Designing an antibody Fv against a YaaL family protein

This site on a YaaL family protein from Bacillota posed a problem of mixed chemistry. Along a pair of helices and the loop between them, aromatic and aliphatic side chains sit among amides and acids. A binder has to cover the greasy parts without burying polar groups that have no hydrogen-bond partner.

Target sequence: MGHKAVLFKKRRAPDSELDDLLQSLSCTQREIDQAYNRFNFTSDPDLIESCVYEISALQCRYNYLLRRVKEHRGAALRPLPPREV

Starting Fv: VH: EVQLQESGPSLVKPSQTLSLTCSVTGDSGSRNAYSWIRKFPGNKLEYMGYIFFDGNIKYHPSLKSRISITRDTSKNQHYLQLSSVTTEDTATYYCANNSGDYWGEGTLVTVSA VL: DIVLTQSPATLSVTPGDSVSLSCRASQSISSDLHWYQQKSHESPRLLIKYASESLSGIPSRFSGSGSGTDFTLSINSVETEDFGMYFCQQGLSSPLTFGGGTKLEIK

Predicted structure:
Amino acid sequence: MGHKAVLFKKRRAPDSELDDLLQSLSCTQREIDQAYNRFNFTSDPDLIESCVYEISALQCRYNYLLRRVKEHRGAALRPLPPREV
Amino acid sequence: EVQLQESGPSLVKPSQTLSLTCSVTGDSGSRNAYSWIRKFPGNKLEYMGYIFFDGNIKYHPSLKSRISITRDTSKNQHYLQLSSVTTEDTATYYCANNSGDYWGEGTLVTVSA
Amino acid sequence: DIVLTQSPATLSVTPGDSVSLSCRASQSISSDLHWYQQKSHESPRLLIKYASESLSGIPSRFSGSGSGTDFTLSINSVETEDFGMYFCQQGLSSPLTFGGGTKLEIK
Repeated sequence: MGHKAVLFKKRRAPDSELDDLLQSLSCTQREIDQAYNRFNFTSDPDLIESCVYEISALQCRYNYLLRRVKEHRGAALRPLPPREV
Repeated sequence: EVQLQESGPSLVKPSQTLSLTCSVTGDSGSRNAYSWIRKFPGNKLEYMGYIFFDGNIKYHPSLKSRISITRDTSKNQHYLQLSSVTTEDTATYYCANNSGDYWGEGTLVTVSA
Repeated sequence: DIVLTQSPATLSVTPGDSVSLSCRASQSISSDLHWYQQKSHESPRLLIKYASESLSGIPSRFSGSGSGTDFTLSINSVETEDFGMYFCQQGLSSPLTFGGGTKLEIK
């Protein structure tokens, strides 16, 4: 409960790694969306090339985070149990 | 010069599938990035979906269950299919490149019994 | 979804007047705001991209400004061919969205 005094107005320690991973995954997906859209309106060849590399790097980060989420859910042993709240 | 032209039926019955073709000529620099946009009565514009430079496709979330966008690069054509249409799908349908520099003329599609 | 609110809905002017059209975003879109013109029976035409970037083939009387949530399209000395609809569009976040438009009409 202690970090819960910190947390329990907000998050519980046992679930905090999964929650952080899910938040990072969501942010990375949003960054990918924005990078694709920026490419639509960019005409400078160097900026286009920059966007291509940025999307590739973000996709790699997304894949890593997705793998970490799947590993965490596998350790939970149930499709929908509440995580350690 | 790049030119886009929409084609397809102007009248579709409710519950049917709306099918449109976008034909592109003169395109040497767009990297095959195109979108479908529709304009409702009352001057409301909506992006329906996009094909990005790498061939990935993204759909408007409200349409995701009934929209399909495909392409035939050998014919320089893109296709829109919208299933289960209602009168609320009555609009002028445009294809455009994603940078917005080139738009087709638009085709009015009326959904009516 | 990012909502773009354009004002006024209609702007009545005499050729030669200078005007400003407003677009306000429901959240910051940085400078990812683009302006289109659509005349009767025509397709939209891109006027300004990235809030203020000039485009080849667009008359210099069109200019854009703003960032964040508040954007303006300015037309110096309106000409008769300028009457029609003007739309803003955000390019930052999917779904990409348009404003409701401003009709520029002759007084």

Numbering is sequential along each chain and follows no antibody scheme. All structures and binding effects here were computed, and none was measured.

In the starting model, heavy-chain CDR-H2 gathered around target Y36, heavy-chain N98 hydrogen-bonded to target N40, and heavy-chain K58 formed a salt bridge with target D33. Light-chain H34 and Y50 lay against target F41, while CDR-L3 met target D33, Q34 and N37. This design was the first running best.

1. With heavy-chain S30T and F52Y, binding held steady, per the model. Position 30 in CDR-H1 stayed off the target. In CDR-H2, the tyrosine kept the old ring's contact with target Y36, reached F39 and N40, and hydrogen-bonded to N40. Light-chain S94 lost its bonds to target D33, which may have offset the gain. Neither swap was kept.

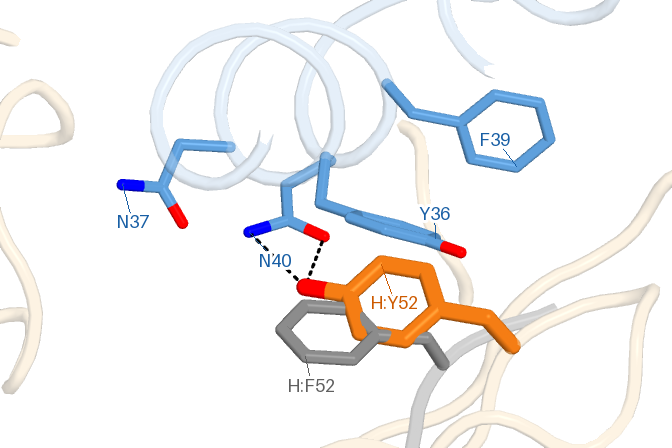
Heavy-chain F52Y near target Y36, N37, F39 and N40, with the old side chain gray, the new one orange and target residues blue. Here and below, any dashes link polar atoms that lie close in one sampled model; the description keeps to bonds found in a majority of the models.

2. The affinity of the candidate with heavy-chain S99V and light-chain G91R probably sank below the running best. Both original residues, in CDR-H3 and CDR-L3, only grazed the area around target F41. The candidate could not be placed reliably, so crowding by the larger side chains is only a guess.

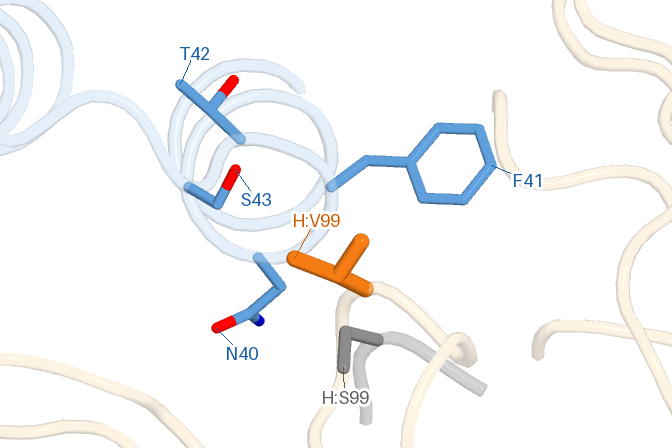
Heavy-chain S99V near target N40, F41, T42 and S43.

3. Light-chain L92W with S94R made a weaker predicted binder. L92 had rested against target Q34, and the small S94 had hydrogen-bonded to target D33 and N37. Arginine might look like a partner for that aspartate, but no dependable structure emerged to show such a pairing.

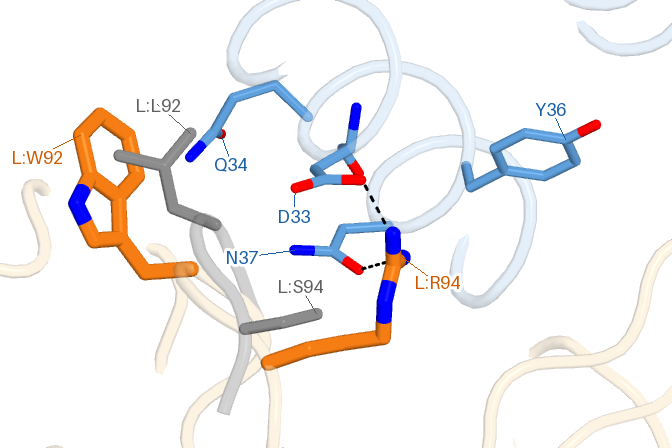
Light-chain S94R and L92W near target D33, Q34, Y36 and N37.

4. Checked in silico, heavy-chain F52Y, N98V and S99A looked like a downgrade. Valine could not reproduce the side-chain hydrogen bonding available to N98 beside target N40. With the binding geometry uncertain, though, no single swap could be blamed.

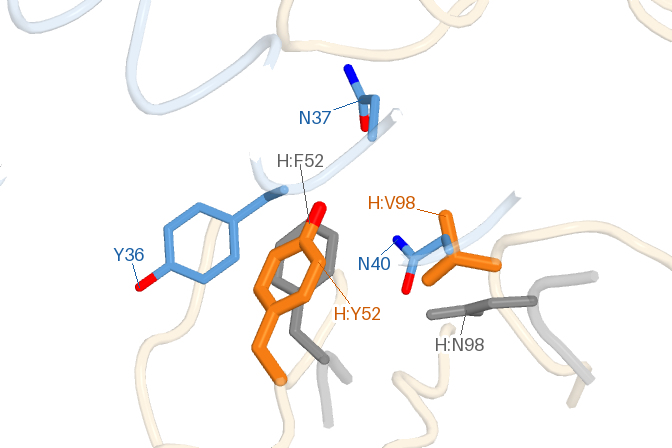
Heavy-chain F52Y and N98V near target Y36, N37 and N40.

5. With heavy-chain S99D and light-chain S94D, modelled binding dropped sharply. The new contacts were unresolved. An acid at light-chain 94 would plausibly repel target D33, the serine's former partner, and one at heavy-chain 99 might pay to shed water beside target F41.

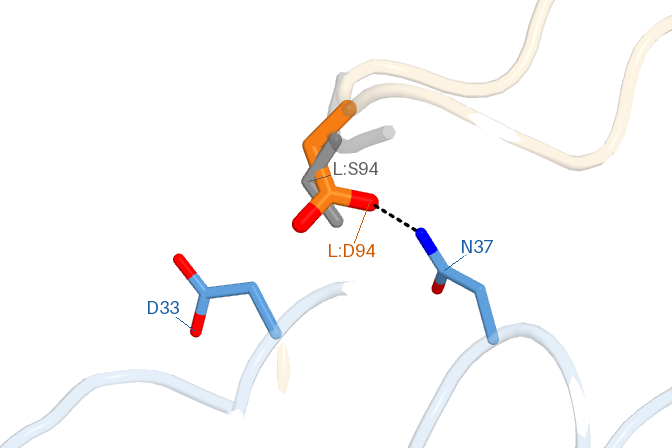
Light-chain S94D near target D33 and N37.

6. The affinity of the heavy-chain F52L, light-chain L96I candidate probably fell below the running best. These swaps removed a flat ring from target Y36 and reshaped the CDR-L3 side chain against target N37. Shape may have mattered beyond greasiness, although the model settled on no clear arrangement.

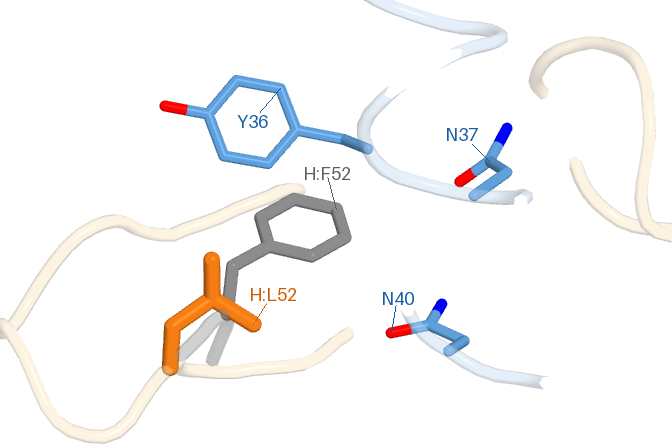
Heavy-chain F52L, laid onto the earlier design's pose, near target Y36, N37 and N40.

7. Heavy-chain S99A with light-chain D32S made a stronger predicted binder. Where serine had only brushed target N40 and F41, A99 formed a backbone-to-backbone hydrogen bond with N40. Light-chain K49, in the framework, also gained a bond to target S43. Alanine may have let the loop settle closer, but an indirect effect from position 32 in CDR-L1, off the target before and after, was also possible. Both swaps entered the running best.

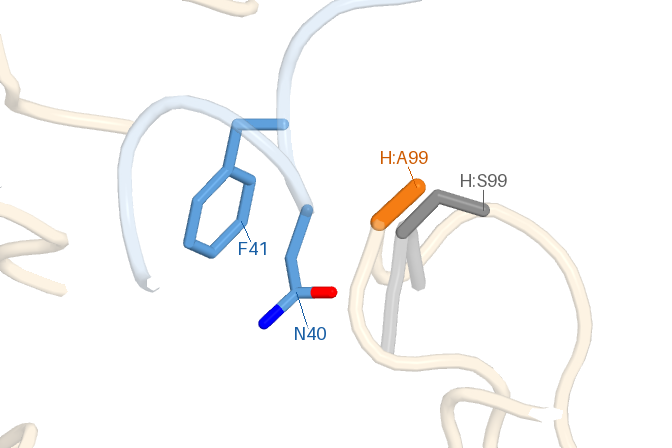
Heavy-chain S99A near target N40 and F41.

8. In silico, heavy-chain R31I and F52G with light-chain G91S looked like a major downgrade. Heavy-chain R31 had lain against target F39 and I48, and F52 against target Y36 and N40. Glycine would leave a gap where that ring sat, a plausible cost, though no trustworthy complex was available to show it.

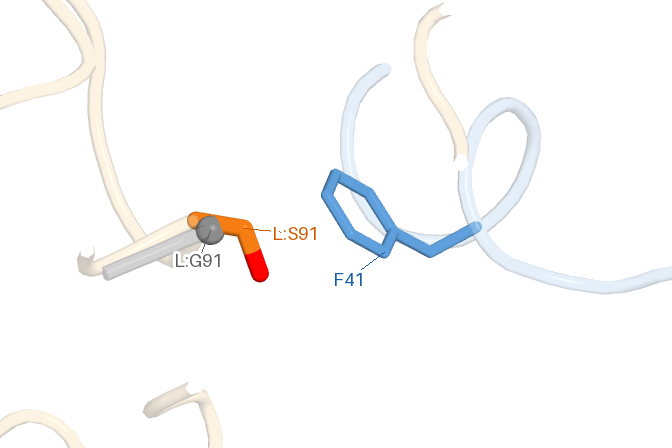
Light-chain G91S near target F41.

9. With heavy-chain N32R and G100F, binding dropped, per the model. Neither position had made steady contact before. R32 now skimmed target F39, and F100 in CDR-H3 met target F41. Meanwhile light-chain K49 lost its bond to that residue's backbone, and light-chain L92 came off target Q34. The new contacts may have come at the light chain's expense.

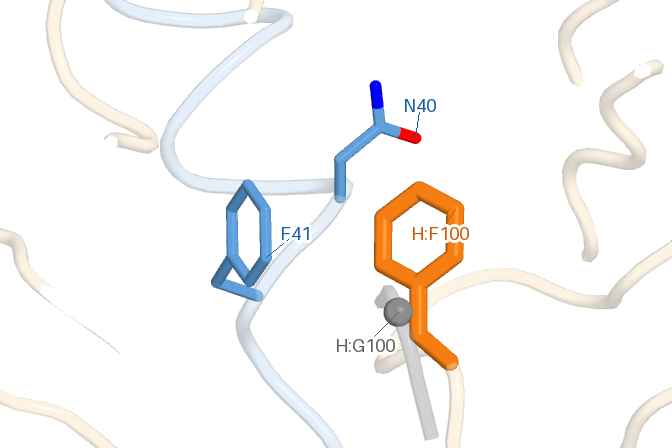
Heavy-chain G100F near target N40 and F41.

10. The predicted affinity of the heavy-chain D54R, light-chain L96R candidate sank far below the running best. D54 had hydrogen-bonded to target Y36, and L96 had nestled against target N37 and F41. Long, charged side chains probably fitted these close quarters poorly, but their placement remained unknown.

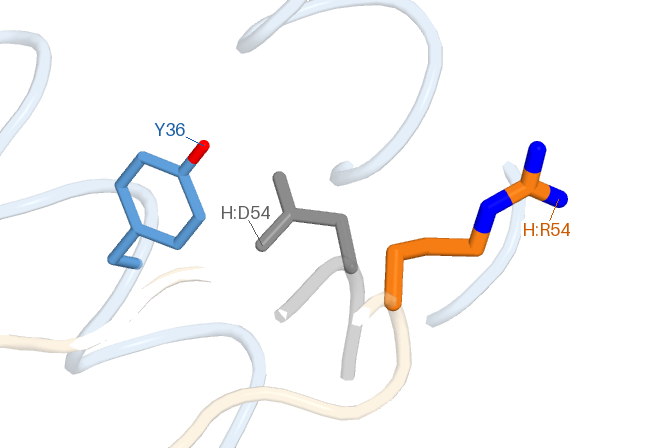
Heavy-chain D54R, laid onto the earlier design's pose, near target Y36.

11. Heavy-chain N98V with G100F gave a stronger binder in the model. Position 98 traded contact with target N40 for a nonpolar contact with F41, and F100 reached target S43 and I48. Hydrogen bonds from heavy-chain N56 and light-chain K49 to target Y36 and S43, respectively, were lost, but the added hydrophobic coverage apparently outweighed them. Each swap had appeared in a losing candidate, and F100 sat differently than in candidate 9, so context seemed to matter. Both were carried forward.

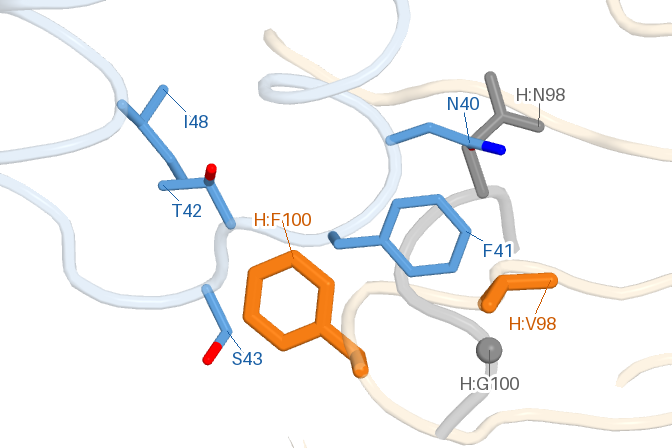
Heavy-chain N98V and G100F near target N40, F41, T42, S43 and I48, with the old binder laid onto the new pose.

12. Checked computationally, heavy-chain R31K and Y50F looked like a severe downgrade. Arginine had spanned target F39, I48 and V52, whereas lysine reached only V52. In CDR-H2, F50 touched target F39 and N40 but lacked the hydroxyl that had bonded to target N37. Heavy-chain A99 also left target F41. Both swaps looked conservative, yet each gave up an interaction.

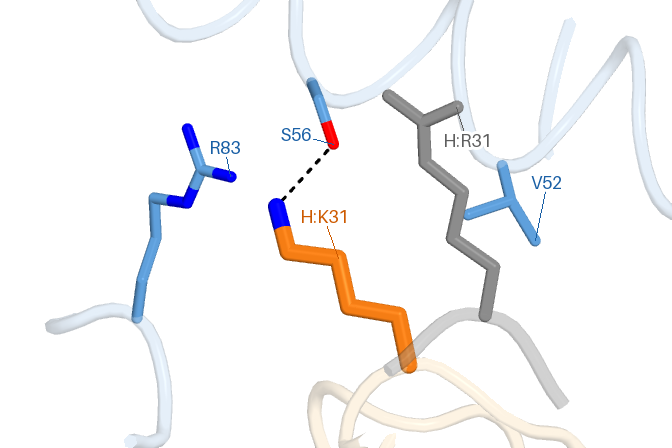
Heavy-chain R31K near target V52, S56 and R83, with the old binder laid onto the new pose.

13. With heavy-chain Y50F and light-chain S93L, predicted binding fell steeply. The hydroxyl serving target N37 was again removed, and leucine replaced a CDR-L3 serine that had hardly met target D33 and N37. The model offered no firm geometry to explain the size of the drop.

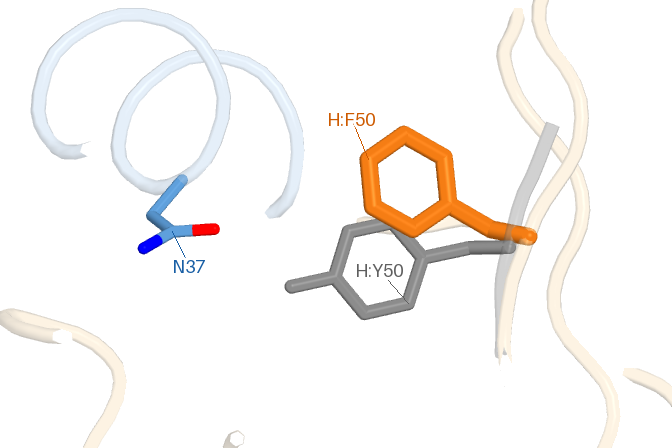
Heavy-chain Y50F, laid onto the earlier design's pose, near target N37.

14. The affinity of the heavy-chain Y50F, F52Y candidate probably slipped below the running best. Y52 hydrogen-bonded to target N40, and heavy-chain K58 picked up target N37, which position 50 had released. However, F50 only grazed N40, and heavy-chain V98 and A99 both lost target F41. The polar gains apparently did not cover the lost packing.

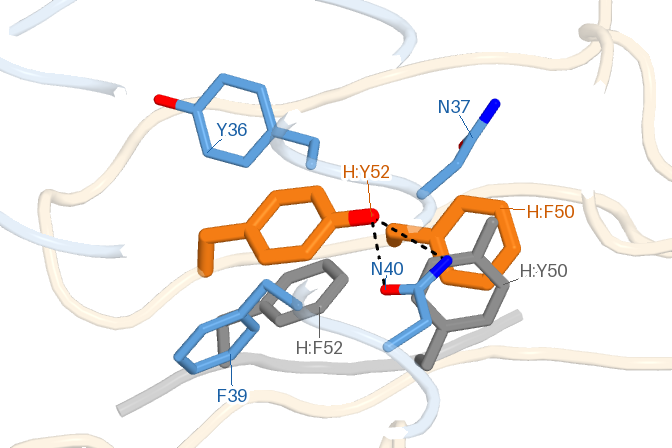
Heavy-chain F52Y and Y50F near target Y36, N37, F39 and N40.

15. Heavy-chain F52L and F53I with light-chain G91Q made a much weaker predicted binder. The CDR-H2 rings had together covered target Y36, F39 and V52. Smaller aliphatic groups might cover less, and glutamine might crowd target F41, but the complex was too uncertain to tell.

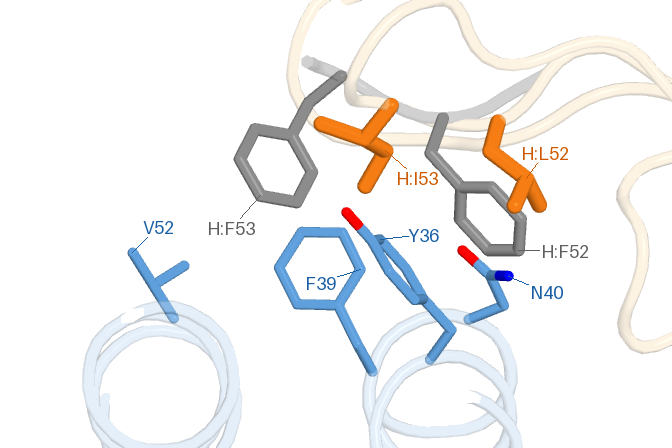
Heavy-chain F52L and F53I near target Y36, F39, N40 and V52.

16. In silico, heavy-chain Y50Q with light-chain S94K looked like a large downgrade. Q50 bonded to target N40 in place of N37. K94 formed no salt bridge with target D33 and gave up the serine's hydrogen bonds. CDR-H3 also lost its backbone bond to target N40 and contacts with F41 and S43, suggesting a wider shift that new contacts toward target I55 and Q59 did not repay.

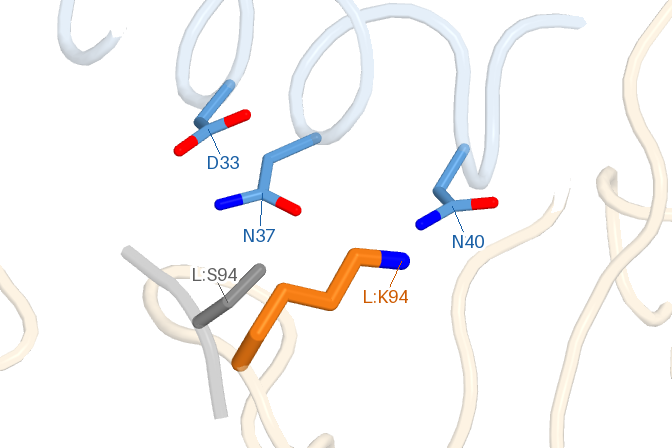
Light-chain S94K near target D33, N37 and N40.

17. With heavy-chain Y50F and F52Y plus light-chain S93L, binding rose, per the model. F50 settled against target N40, while Y52 bonded to it and covered target Y36 and F39. Heavy-chain K58 took over the bond to target N37, and L93 replaced light-chain L92 against target Q34. Unlike in candidate 14, CDR-H3 kept its hold on target F41. Leaving out either F52Y (candidate 13) or S93L (candidate 14) had given a loss, so the swaps seemed to depend on one another. All three were kept.

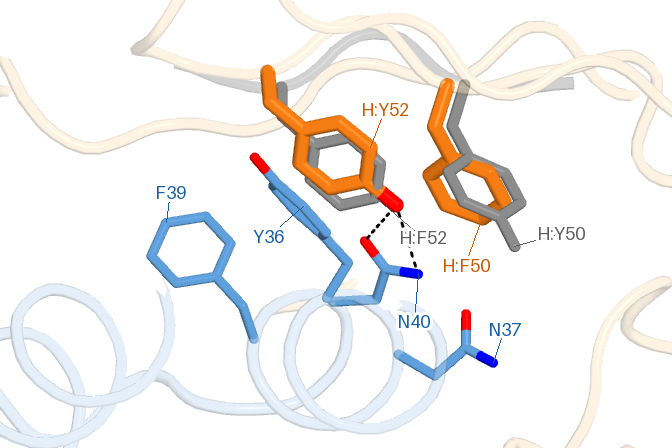
Heavy-chain F52Y and Y50F near target Y36, N37, F39 and N40.

18. The affinity of the heavy-chain R31Y, N32G candidate probably sank below the running best. Tyrosine kept arginine's contact with target I48 but lost V52, and glycine gave up a faint touch on target F39. Farther away, light-chain L93 left target Q34 and S94 lost its bond to target N37, hinting that CDR-H1 affected how the whole Fv sat.

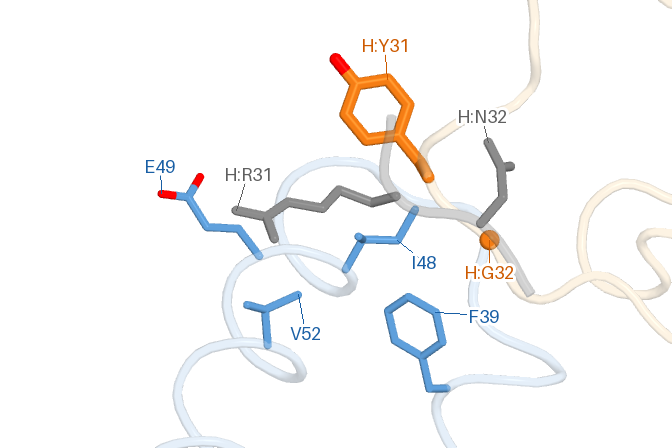
Heavy-chain R31Y and N32G near target F39, I48, E49 and V52.

Candidate 17 was the overall best, with a confidently modelled interface and far better predicted binding than the start. It carried heavy-chain Y50F, F52Y, N98V, S99A and G100F, and light-chain D32S and S93L.

Final Fv: VH: EVQLQESGPSLVKPSQTLSLTCSVTGDSGSRNAYSWIRKFPGNKLEYMGFIYFDGNIKYHPSLKSRISITRDTSKNQHYLQLSSVTTEDTATYYCANVAFDYWGEGTLVTVSA VL: DIVLTQSPATLSVTPGDSVSLSCRASQSISSSLHWYQQKSHESPRLLIKYASESLSGIPSRFSGSGSGTDFTLSINSVETEDFGMYFCQQGLLSPLTFGGGTKLEIK

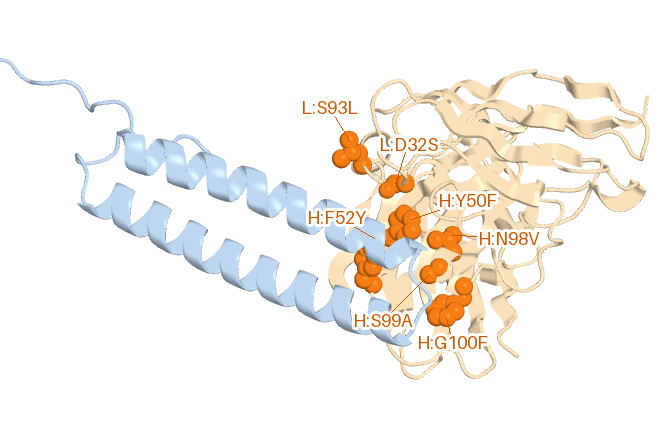
The whole final complex, with the target pale blue, the binder pale orange and side chains that differ from the start as orange spheres.

The predictions favored a snug, largely nonpolar cradle for target F41, built from heavy-chain V98 and A99 and light-chain H34, Y50, Q89 and L96. They favored aromatic rings at heavy-chain 50, 52 and 53 over target Y36, F39, N40 and V52, with heavy-chain F100 and the long R31 reaching target I48 and light-chain L93 against target Q34.

The preferred design also supplied polar partners. Heavy-chain Y52 and the A99 backbone served target N40, heavy-chain D54 and N56 served target Y36, and light-chain K49 served the target's F41 backbone and S43. Heavy-chain K58 and the small light-chain S94 shared target D33 and N37.

The predictions disfavored candidates with charges at light-chain 94 or 96, anything larger than glycine at light-chain 91, nonaromatic residues at heavy-chain 52, or replacements for heavy-chain R31. Those swaps always came with others, so the warnings apply to combinations. The favored swaps were likewise best taken as sets, since several also appeared in candidates predicted to bind worse.